An arginine sits on a loop beside a largely hydrophobic patch of strands on a tail protein from Desulfovibrio. That patch is the site for an 82-residue minibinder.

Target sequence: MRKLQALTMFLIQATGLPRSVFNAYVDSGDLIPTGKEMGNGFEVARFRYEASIDVYQYPGDGHHLLALVMAWLVERDTDREQQGLPDPKLVVAMLDADSADVEIAVSFEEPIELVADPAGRIPYAGKMWSVTDVPVDVADAVHGMDGQAVDGGHNG

Starting binder: GKPVDINSEEFYKLSQKLVEGLAAAKGKRPVVELTEKDAELVKEWSKELKKMIAVDDDLLFYQQLFSQAAKKWEIRIVPDSN

The two are predicted to dock like this:
């Protein structure tokens, strides 16, 4: 779910709104079995999913929020055309003249990679495993840089 | 639905069967052999897991694993071992 989490964190930072007005979740998805061996684990499947990002009482024009999403996708999710992913969709429910509940529907596809982990919660092949990003010398997986990691549990 | 306890031995054993089915599928439709009880738990727990919004990669994987098994997998019913 790294792509959904990364987009949601970008929107929080770009809008300056409290995290509490955002709700991001997966509506539906497909696990596409692959079973690819990797250097330090394996890709058990690719996850292709439809997600929603709800922004409650958004004080701006919902089209500006969609424009931020499109900008992020163009720059950070460059394989979308090859993956056959649809463009995001906007749904707006006006609350009053100055605010609305906004929903962005967005699709992603990303690998599900398992690494052996004695502290993991996924049982397979007589071992415990965890879902992880299998590192290859690629900058977009730079989780060792303090303050650059994007998750819901930021240390600050 | 019944609340799911992801720390239970029952959850562990059922989830292991599903992960084995997914890993063995190798690009084809996954196939699992489940008791009638376990097949019903897959359906029930897919719904209960979906209600959990907390973002944890293992939990998100379980949400999708159970949802896909309930909707799209070939589940072959086998007798209960008793």
């Amino acid at each position: 779910m790294r792509k959904l989490q990364a987009l949601t964190m970008f929107l929080i930072q770009a809008t300056g709104l409290p995290r509490s007005v955002f709700n991001a979740y997966v509506d539906s998805g497909d696990l596409i079995p692959t079973g690819k061996e990797m250097g330090n684990g394996f890709e058990v499947a690719r996850f292709r999913y439809e997600a929603s990002i709800d922004v409650y009482q958004y004080p701006g024009d919902g089209h500006h929020l969609l424009a931020l999403v499109m900008a992020w996708l163009v720059e950070r999710d460059t394989d979308r055309e090859q993956q056959g992913l649809p463009d995001p969709k906007l749904v707006v429910a006006m609350l009053d003249a100055d605010s609305a509940d906004v929903e962005i529907a967005v699709s992603f596809e990303e690998p599900i990679e398992l690494v052996a982990d004695p502290a993991g919660r996924i049982p397979y092949a007589g071992k415990m495993w965890s879902v992880t990003d299998v590192p290859v010398d690629v900058a977009d997986a730079v989780h060792g840089m303090d303050g650059q990691a994007v998750d819901g549990g930021h240390n600050g | 639905g019944k609340p799911v306890d992801i720390n239970s031995e029952e959850f562990y054993k059922l989830s292991q069967k599903l992960v084995e089915g997914l890993a063995a599928a190798k690009g084809k439709r996954p196939v699992v052999e489940l008791t009638e009880k376990d097949a019903e738990l897959v359906k029930e727990w897919s719904k209960e897991l979906k209600k959990m919004i907390a973002v944890d990669d293992d939990l998100l994987f379980y949400q999708q694993l159970f949802s896909q098994a309930a909707k799209k997998w070939e589940i072959r019913i086998v007798p209960d071992s008793n």

Every structure and outcome here is computed, not measured, and may be mistaken. Each variant is built on and compared with the template, the best design so far. Mutations are always in the binder, and the residues they contact are the target's.

Say we introduce A23L, A25S and Q68Y. A23 rests on target Y124, A25 on P33, and Q68 hydrogen-bonds to the G29 and L31 backbone. Gain, loss, or no real change?

Prediction: Loss. The variant has no reliable placement. Leucine or tyrosine may be too bulky, though the three mutations cannot be separated.

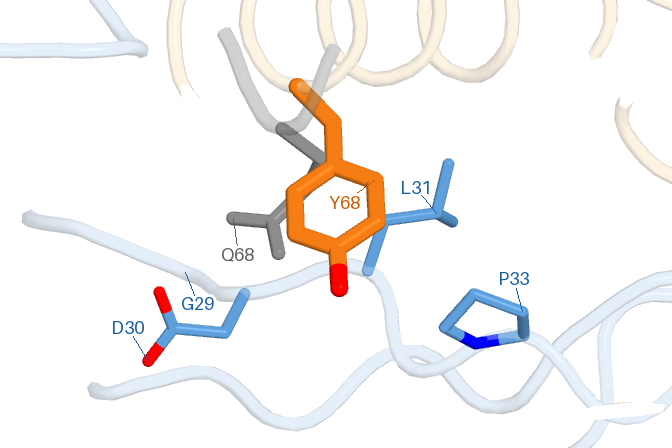
Q68Y near target G29, D30 and L31, with the old side chain gray, the new one orange and target residues blue. Each close-up shows one of several predicted models, with close polar atoms joined by dashes; only those that persist from model to model count as bonds in the text.

Do K28R, D58F and K72A leave binding intact? K28 grazes target P33, D58 pairs with R121 and bonds to the V131 backbone, and K72 pairs with D30.

Prediction: No, they impair it. F58 packs against R121 and I122, but both salt bridges and the V131 bond disappear, and hydrophobic contact probably cannot compensate.

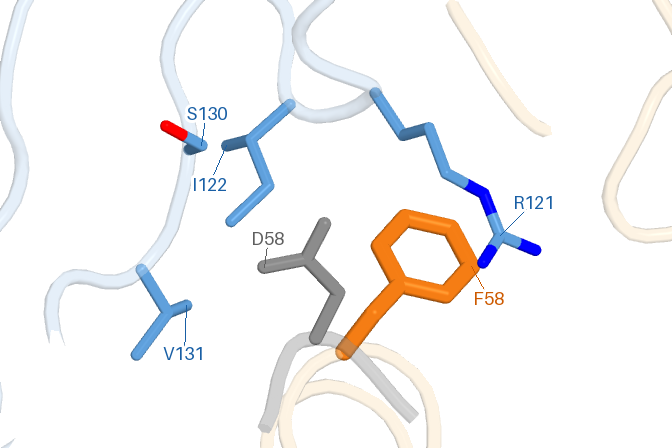
D58F beside target R121, I122 and V131.

Binder Q16 lies against target P123, and Q64 against L31 and F47. Do Q16S and Q64T strengthen the hold?

Prediction: No, binding gets weaker. Both keep their partners, and S16 adds a bond to the P123 backbone. Binder D57 ends up near the like-charged target D133, but the contacts offer no clear explanation.

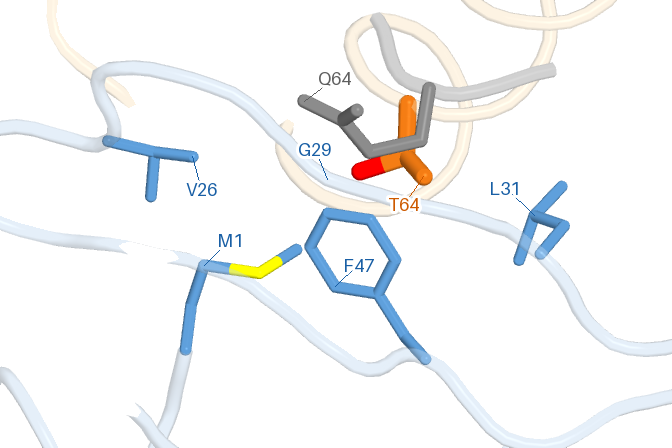
Q64T beside target L31 and F47.

L22 nestles among target L31, P33, V44 and A45, D56 pairs with R121, and L65 brushes L31. Does the L22Y, D56Y, L65F variant hold on as well?

Prediction: No, far less well. No convincing complex emerges. Tyrosine may overfill the space around position 22, and D56Y removes a charge that suits the arginine.

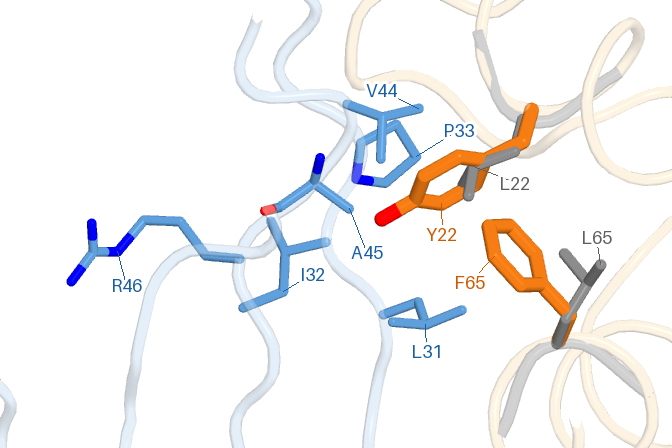
L22Y and L65F near target L31, P33 and V44, with the variant overlaid on the template's pose.

What would you expect from D56E, D57S and F61Y? D56 pairs with target R121, D57 pairs with R2 and touches V131, and F61 contacts I112, I122 and V131.

Prediction: Probably much weaker binding. The binder's position becomes uncertain. One suspect is tyrosine's hydroxyl, which is costly to bury among hydrophobic side chains.

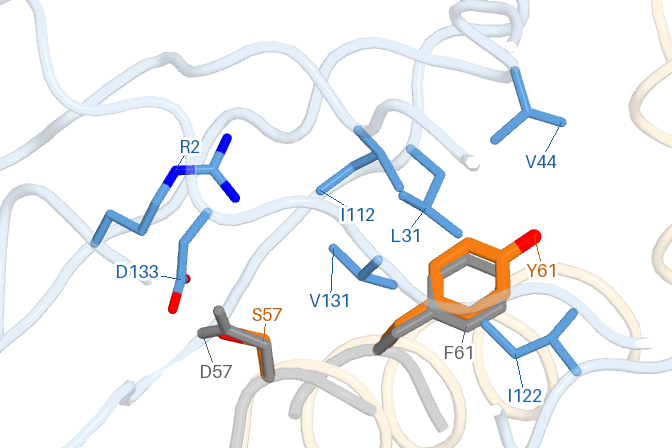
F61Y and D57S near target R2, I112, I122 and V131.

Q16 touches target P123, Y62 contacts I122 and bonds to the R121 backbone, and Q64 meets L31 and F47. Might the Q16S, Y62L, Q64I variant bind more poorly?

Prediction: No, it should bind far better, and it becomes the template. S16 and I64 keep the same partners, L62 packs against R121 and I122, and binder D58 now bonds to the R121 backbone. Leucine may let this loop settle closer. Since Q16S also appeared in a losing variant, the gain more likely involves positions 62 and 64.

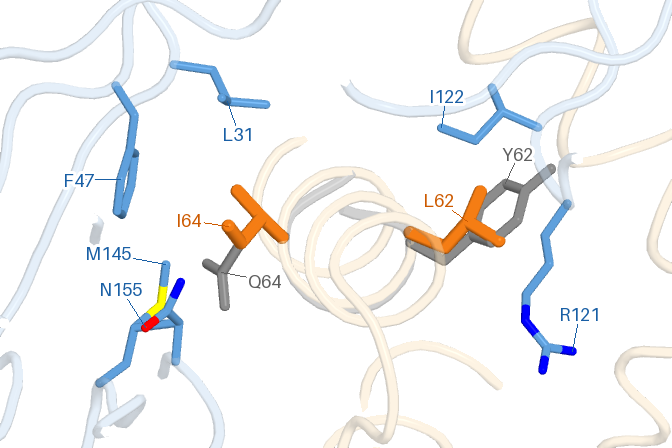
Q64I and Y62L near target L31, F47, R121 and I122, with the old binder overlaid on the new pose.

Say we add V19W and K28F. V19 sits against target I122 and Y124, while K28 skims P33. Gain, loss, or no real change?

Prediction: A large loss. W19 trades Y124 for V44, F28 still only skims P33, and binder D57 loses its R2 salt bridge. The big indole may shift the binder out of position.

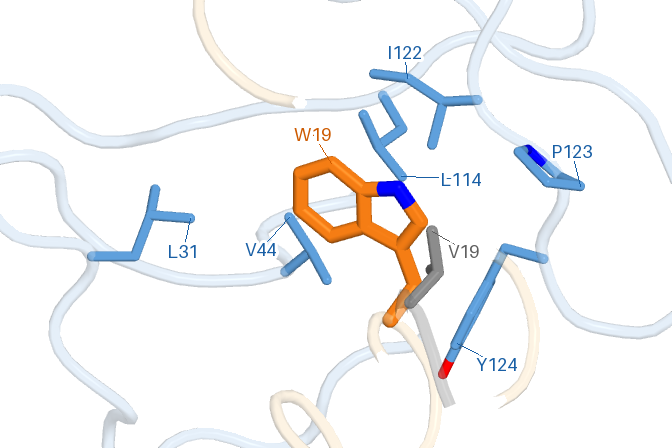
V19W among target V44, I122 and Y124.

K28 has only its glancing contact with target P33, and Q68 bonds to the G29 and L31 backbone. Do K28N and Q68M leave binding intact?

Prediction: Yes, essentially untouched, so the template stays. N28 remains peripheral, and M68 lies along G29, D30 and L31. Flexible packing may substitute for the lost hydrogen bonds.

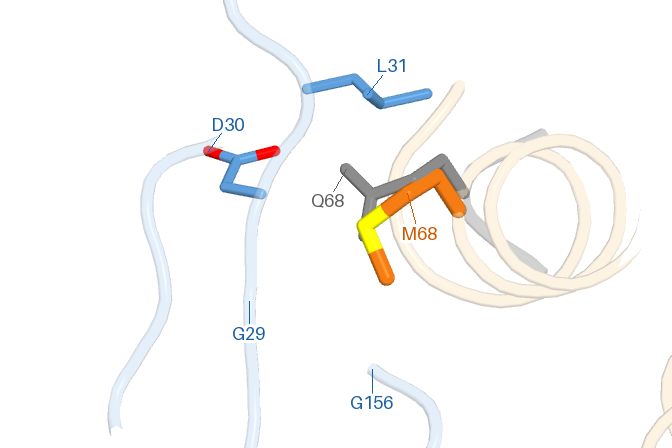
Q68M beside target G29, D30 and L31.

Do V19F and L59K strengthen the hold? V19 contacts target I122 and Y124, and L59 just reaches R121.

Prediction: No, binding gets much weaker. The model finds no trustworthy arrangement. A second aromatic failing at 19 suggests limited room, although a lysine near the arginine could also hurt.

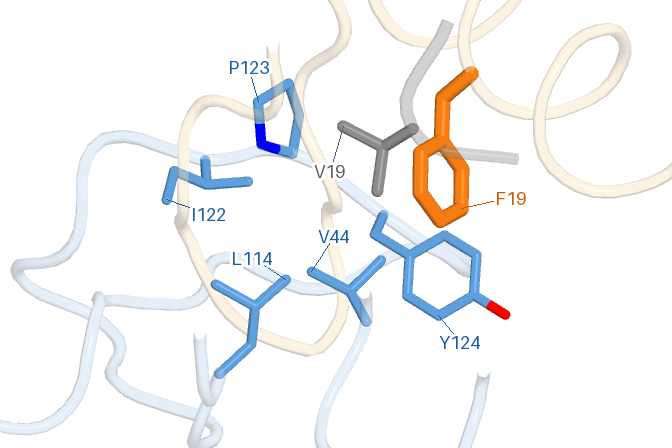
V19F near target I122 and Y124, with the variant overlaid on the template's pose.

N7 lies at the fringe of target R121, and L60 rests on M1. Does the N7Q, L60F variant hold on as well?

Prediction: No, far less well. It lacks a dependable pose. As N7 makes so little contact, a poorly fitting ring at 60 seems the likelier cause.

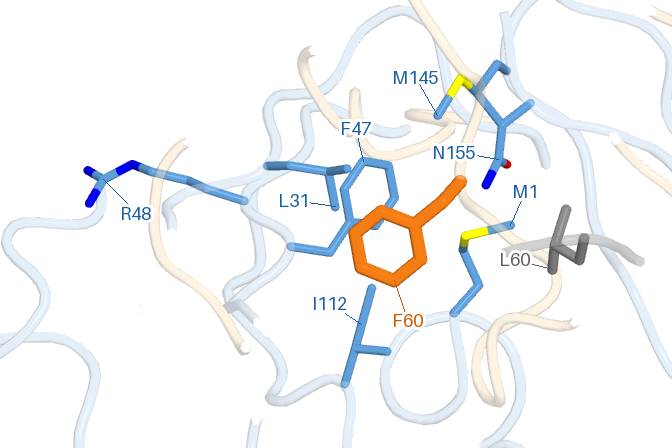
L60F near target M1 and F47, with the variant overlaid on the template's pose.

E20 leans on target Y124, while D58 bonds to the R121 and V131 backbone and touches I122 and S130. What would E20P and D58N do?

Prediction: Probably weaken binding greatly. No clear docking survives. Proline tends to break helices, and asparagine gives up the charge and one accepting oxygen, so either could be responsible.

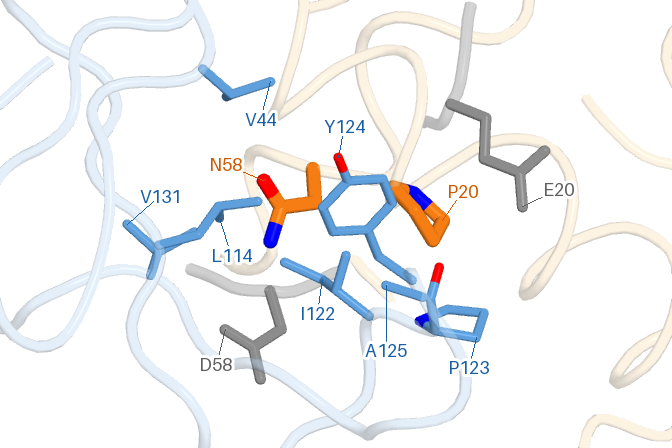
D58N and E20P near target I122, Y124 and V131, with the variant overlaid on the template's pose.

Might F61I with L62Y bind more poorly? F61 now contacts target V44, I112, I122 and V131, and L62 covers R121 and I122.

Prediction: Yes, far poorer binding is expected. The complex is no longer well defined. Isoleucine may underfill the ring's space, and the return of tyrosine may undo the earlier gain.

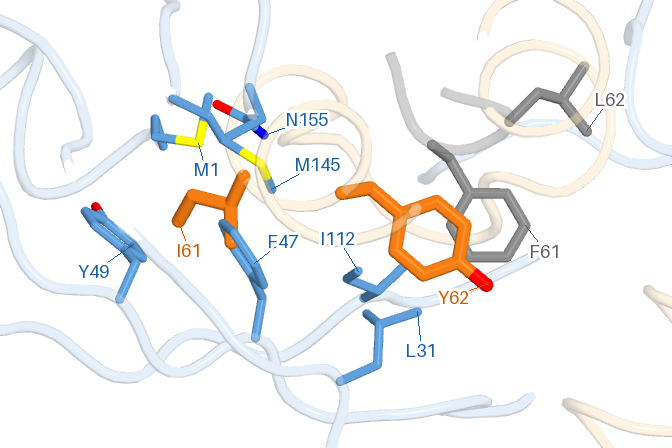
F61I and L62Y near target L31, F47 and I112, with the variant overlaid on the template's pose.

Say we make L22K, A23S and V55A. L22 fills its spot among target L31, P33, V44 and A45, A23 touches F42 and Y124, and V55 grazes R121. Gain, loss, or no real change?

Prediction: A large loss. The binder cannot be placed with confidence. Burying lysine's charge among hydrophobic residues is a plausible cause.

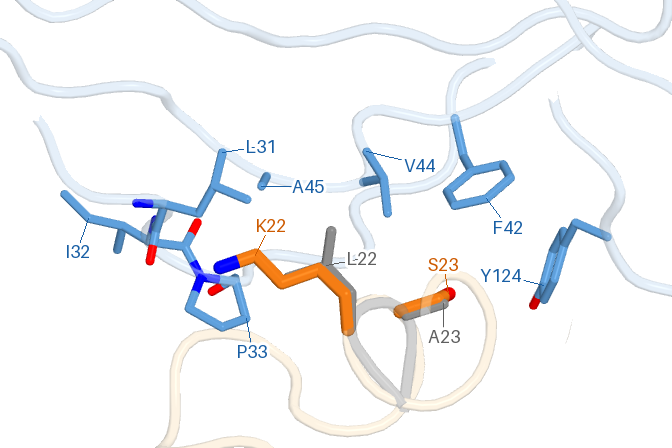
L22K and A23S near target P33, V44 and Y124, with the variant overlaid on the template's pose.

I6 brushes target R121, L22 occupies the same hydrophobic spot, and K50 has no lasting partner. Do I6Q, L22S and K50G leave binding intact?

Prediction: No, they impair it severely. The pose is again uncertain. Serine probably leaves a gap, and glycine may loosen the binder's second helix. Aromatic, charged and small polar replacements for L22 have all fared badly, though never alone.

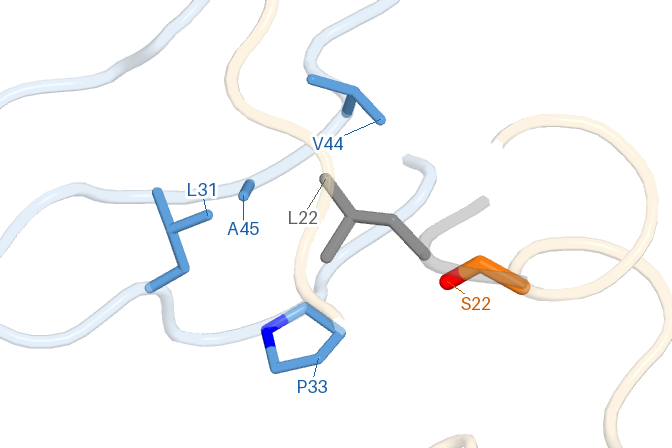
L22S near target L31, P33, V44 and A45, with the variant overlaid on the template's pose.

Do K50E, F61Y and Q63E strengthen the hold? Only F61 has steady contacts, with target V44, I112, I122 and V131.

Prediction: No, binding gets much weaker. No credible placement appears. Both variants carrying F61Y have lost heavily, which points toward the hydroxyl, though the added negative charge may contribute.

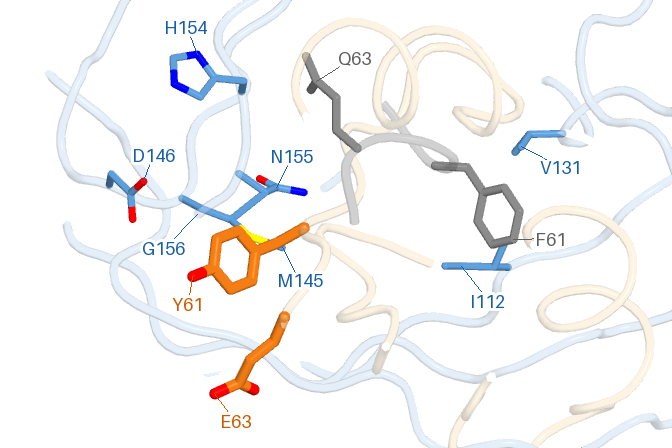
F61Y and Q63E near target I112 and V131, with the variant overlaid on the template's pose.

E36, in the binder's second helix, makes no regular contact, while I64 touches target L31 and F47. Does the E36K, I64T variant hold on as well?

Prediction: Yes, and even better, so it becomes the template. T64 keeps both partners and K36 gains none. Binder D57 swaps its R2 salt bridge for a bond to the M1 backbone, and L60 reaches V26. The cause is unclear, but T64 earlier lost alongside Y62 and E36, so its value may depend on context.

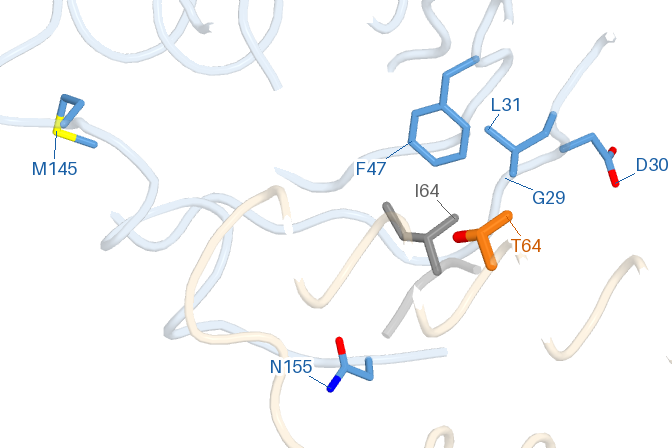
I64T beside target L31 and F47.

What would you expect from S16F and L62A? S16 touches target P123, and L62 lies against R121 and I122.

Prediction: Probably much weaker binding. F16 extends to Y124, but A62 loses steady contact, and binder D56 stops packing against R121. Alanine is likely too short to cover this loop, though F16 may share the blame.

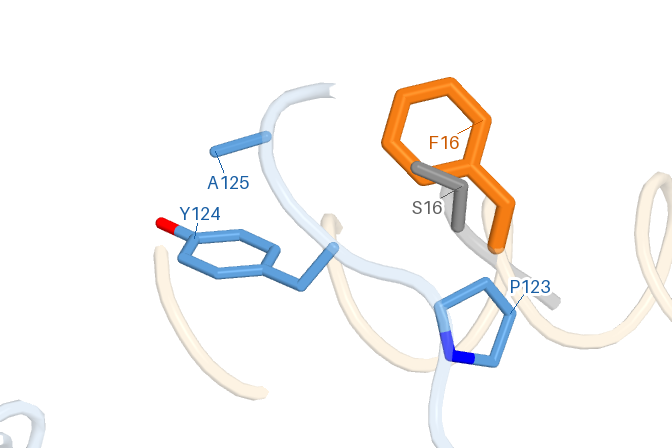
S16F beside target P123 and Y124.

The best design overall carries Q16S, E36K, Y62L and Q64T. It has a confidently modelled interface and is predicted to bind far better than the start.

Final binder: GKPVDINSEEFYKLSSKLVEGLAAAKGKRPVVELTKKDAELVKEWSKELKKMIAVDDDLLFLQTLFSQAAKKWEIRIVPDSN

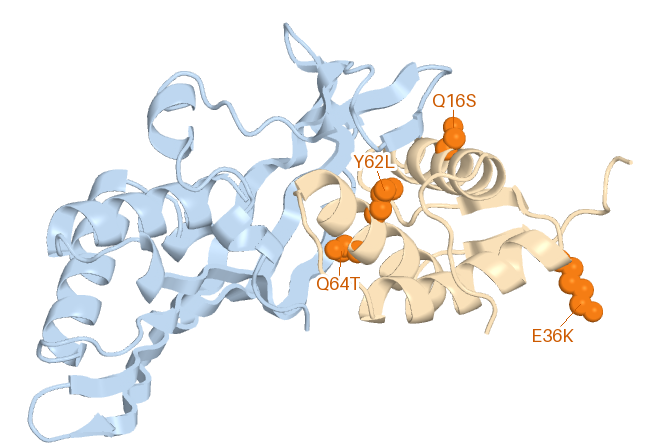
The final complex, with the target pale blue, the binder pale orange and side chains that differ from the start as orange spheres.

So what does this target want? Because mutations came in groups, these are inferences, but the predictions favor closely sized hydrophobic side chains at the center. That means binder L22 among target L31, P33, V44 and A45, F61 against I112 and I122, and L62 across R121 and I122. They also favor a compact valine at 19 beside target Y124, leucine at 60 near M1, and a β-branched threonine or isoleucine at 64 against L31 and F47, provided 62 is leucine.

Around that center, the predictions favor keeping binder D56 paired with target R121, D58 bonded to the R121 and V131 backbone, and K72 paired with D30. Binder positions 28 and 68 look more forgiving, accepting asparagine and methionine together. They disfavor aromatics at 19, 22 and 60, polar or charged groups at 22 and 61, losing the aspartate at 58, tyrosine or alanine at 62, and proline in the first helix.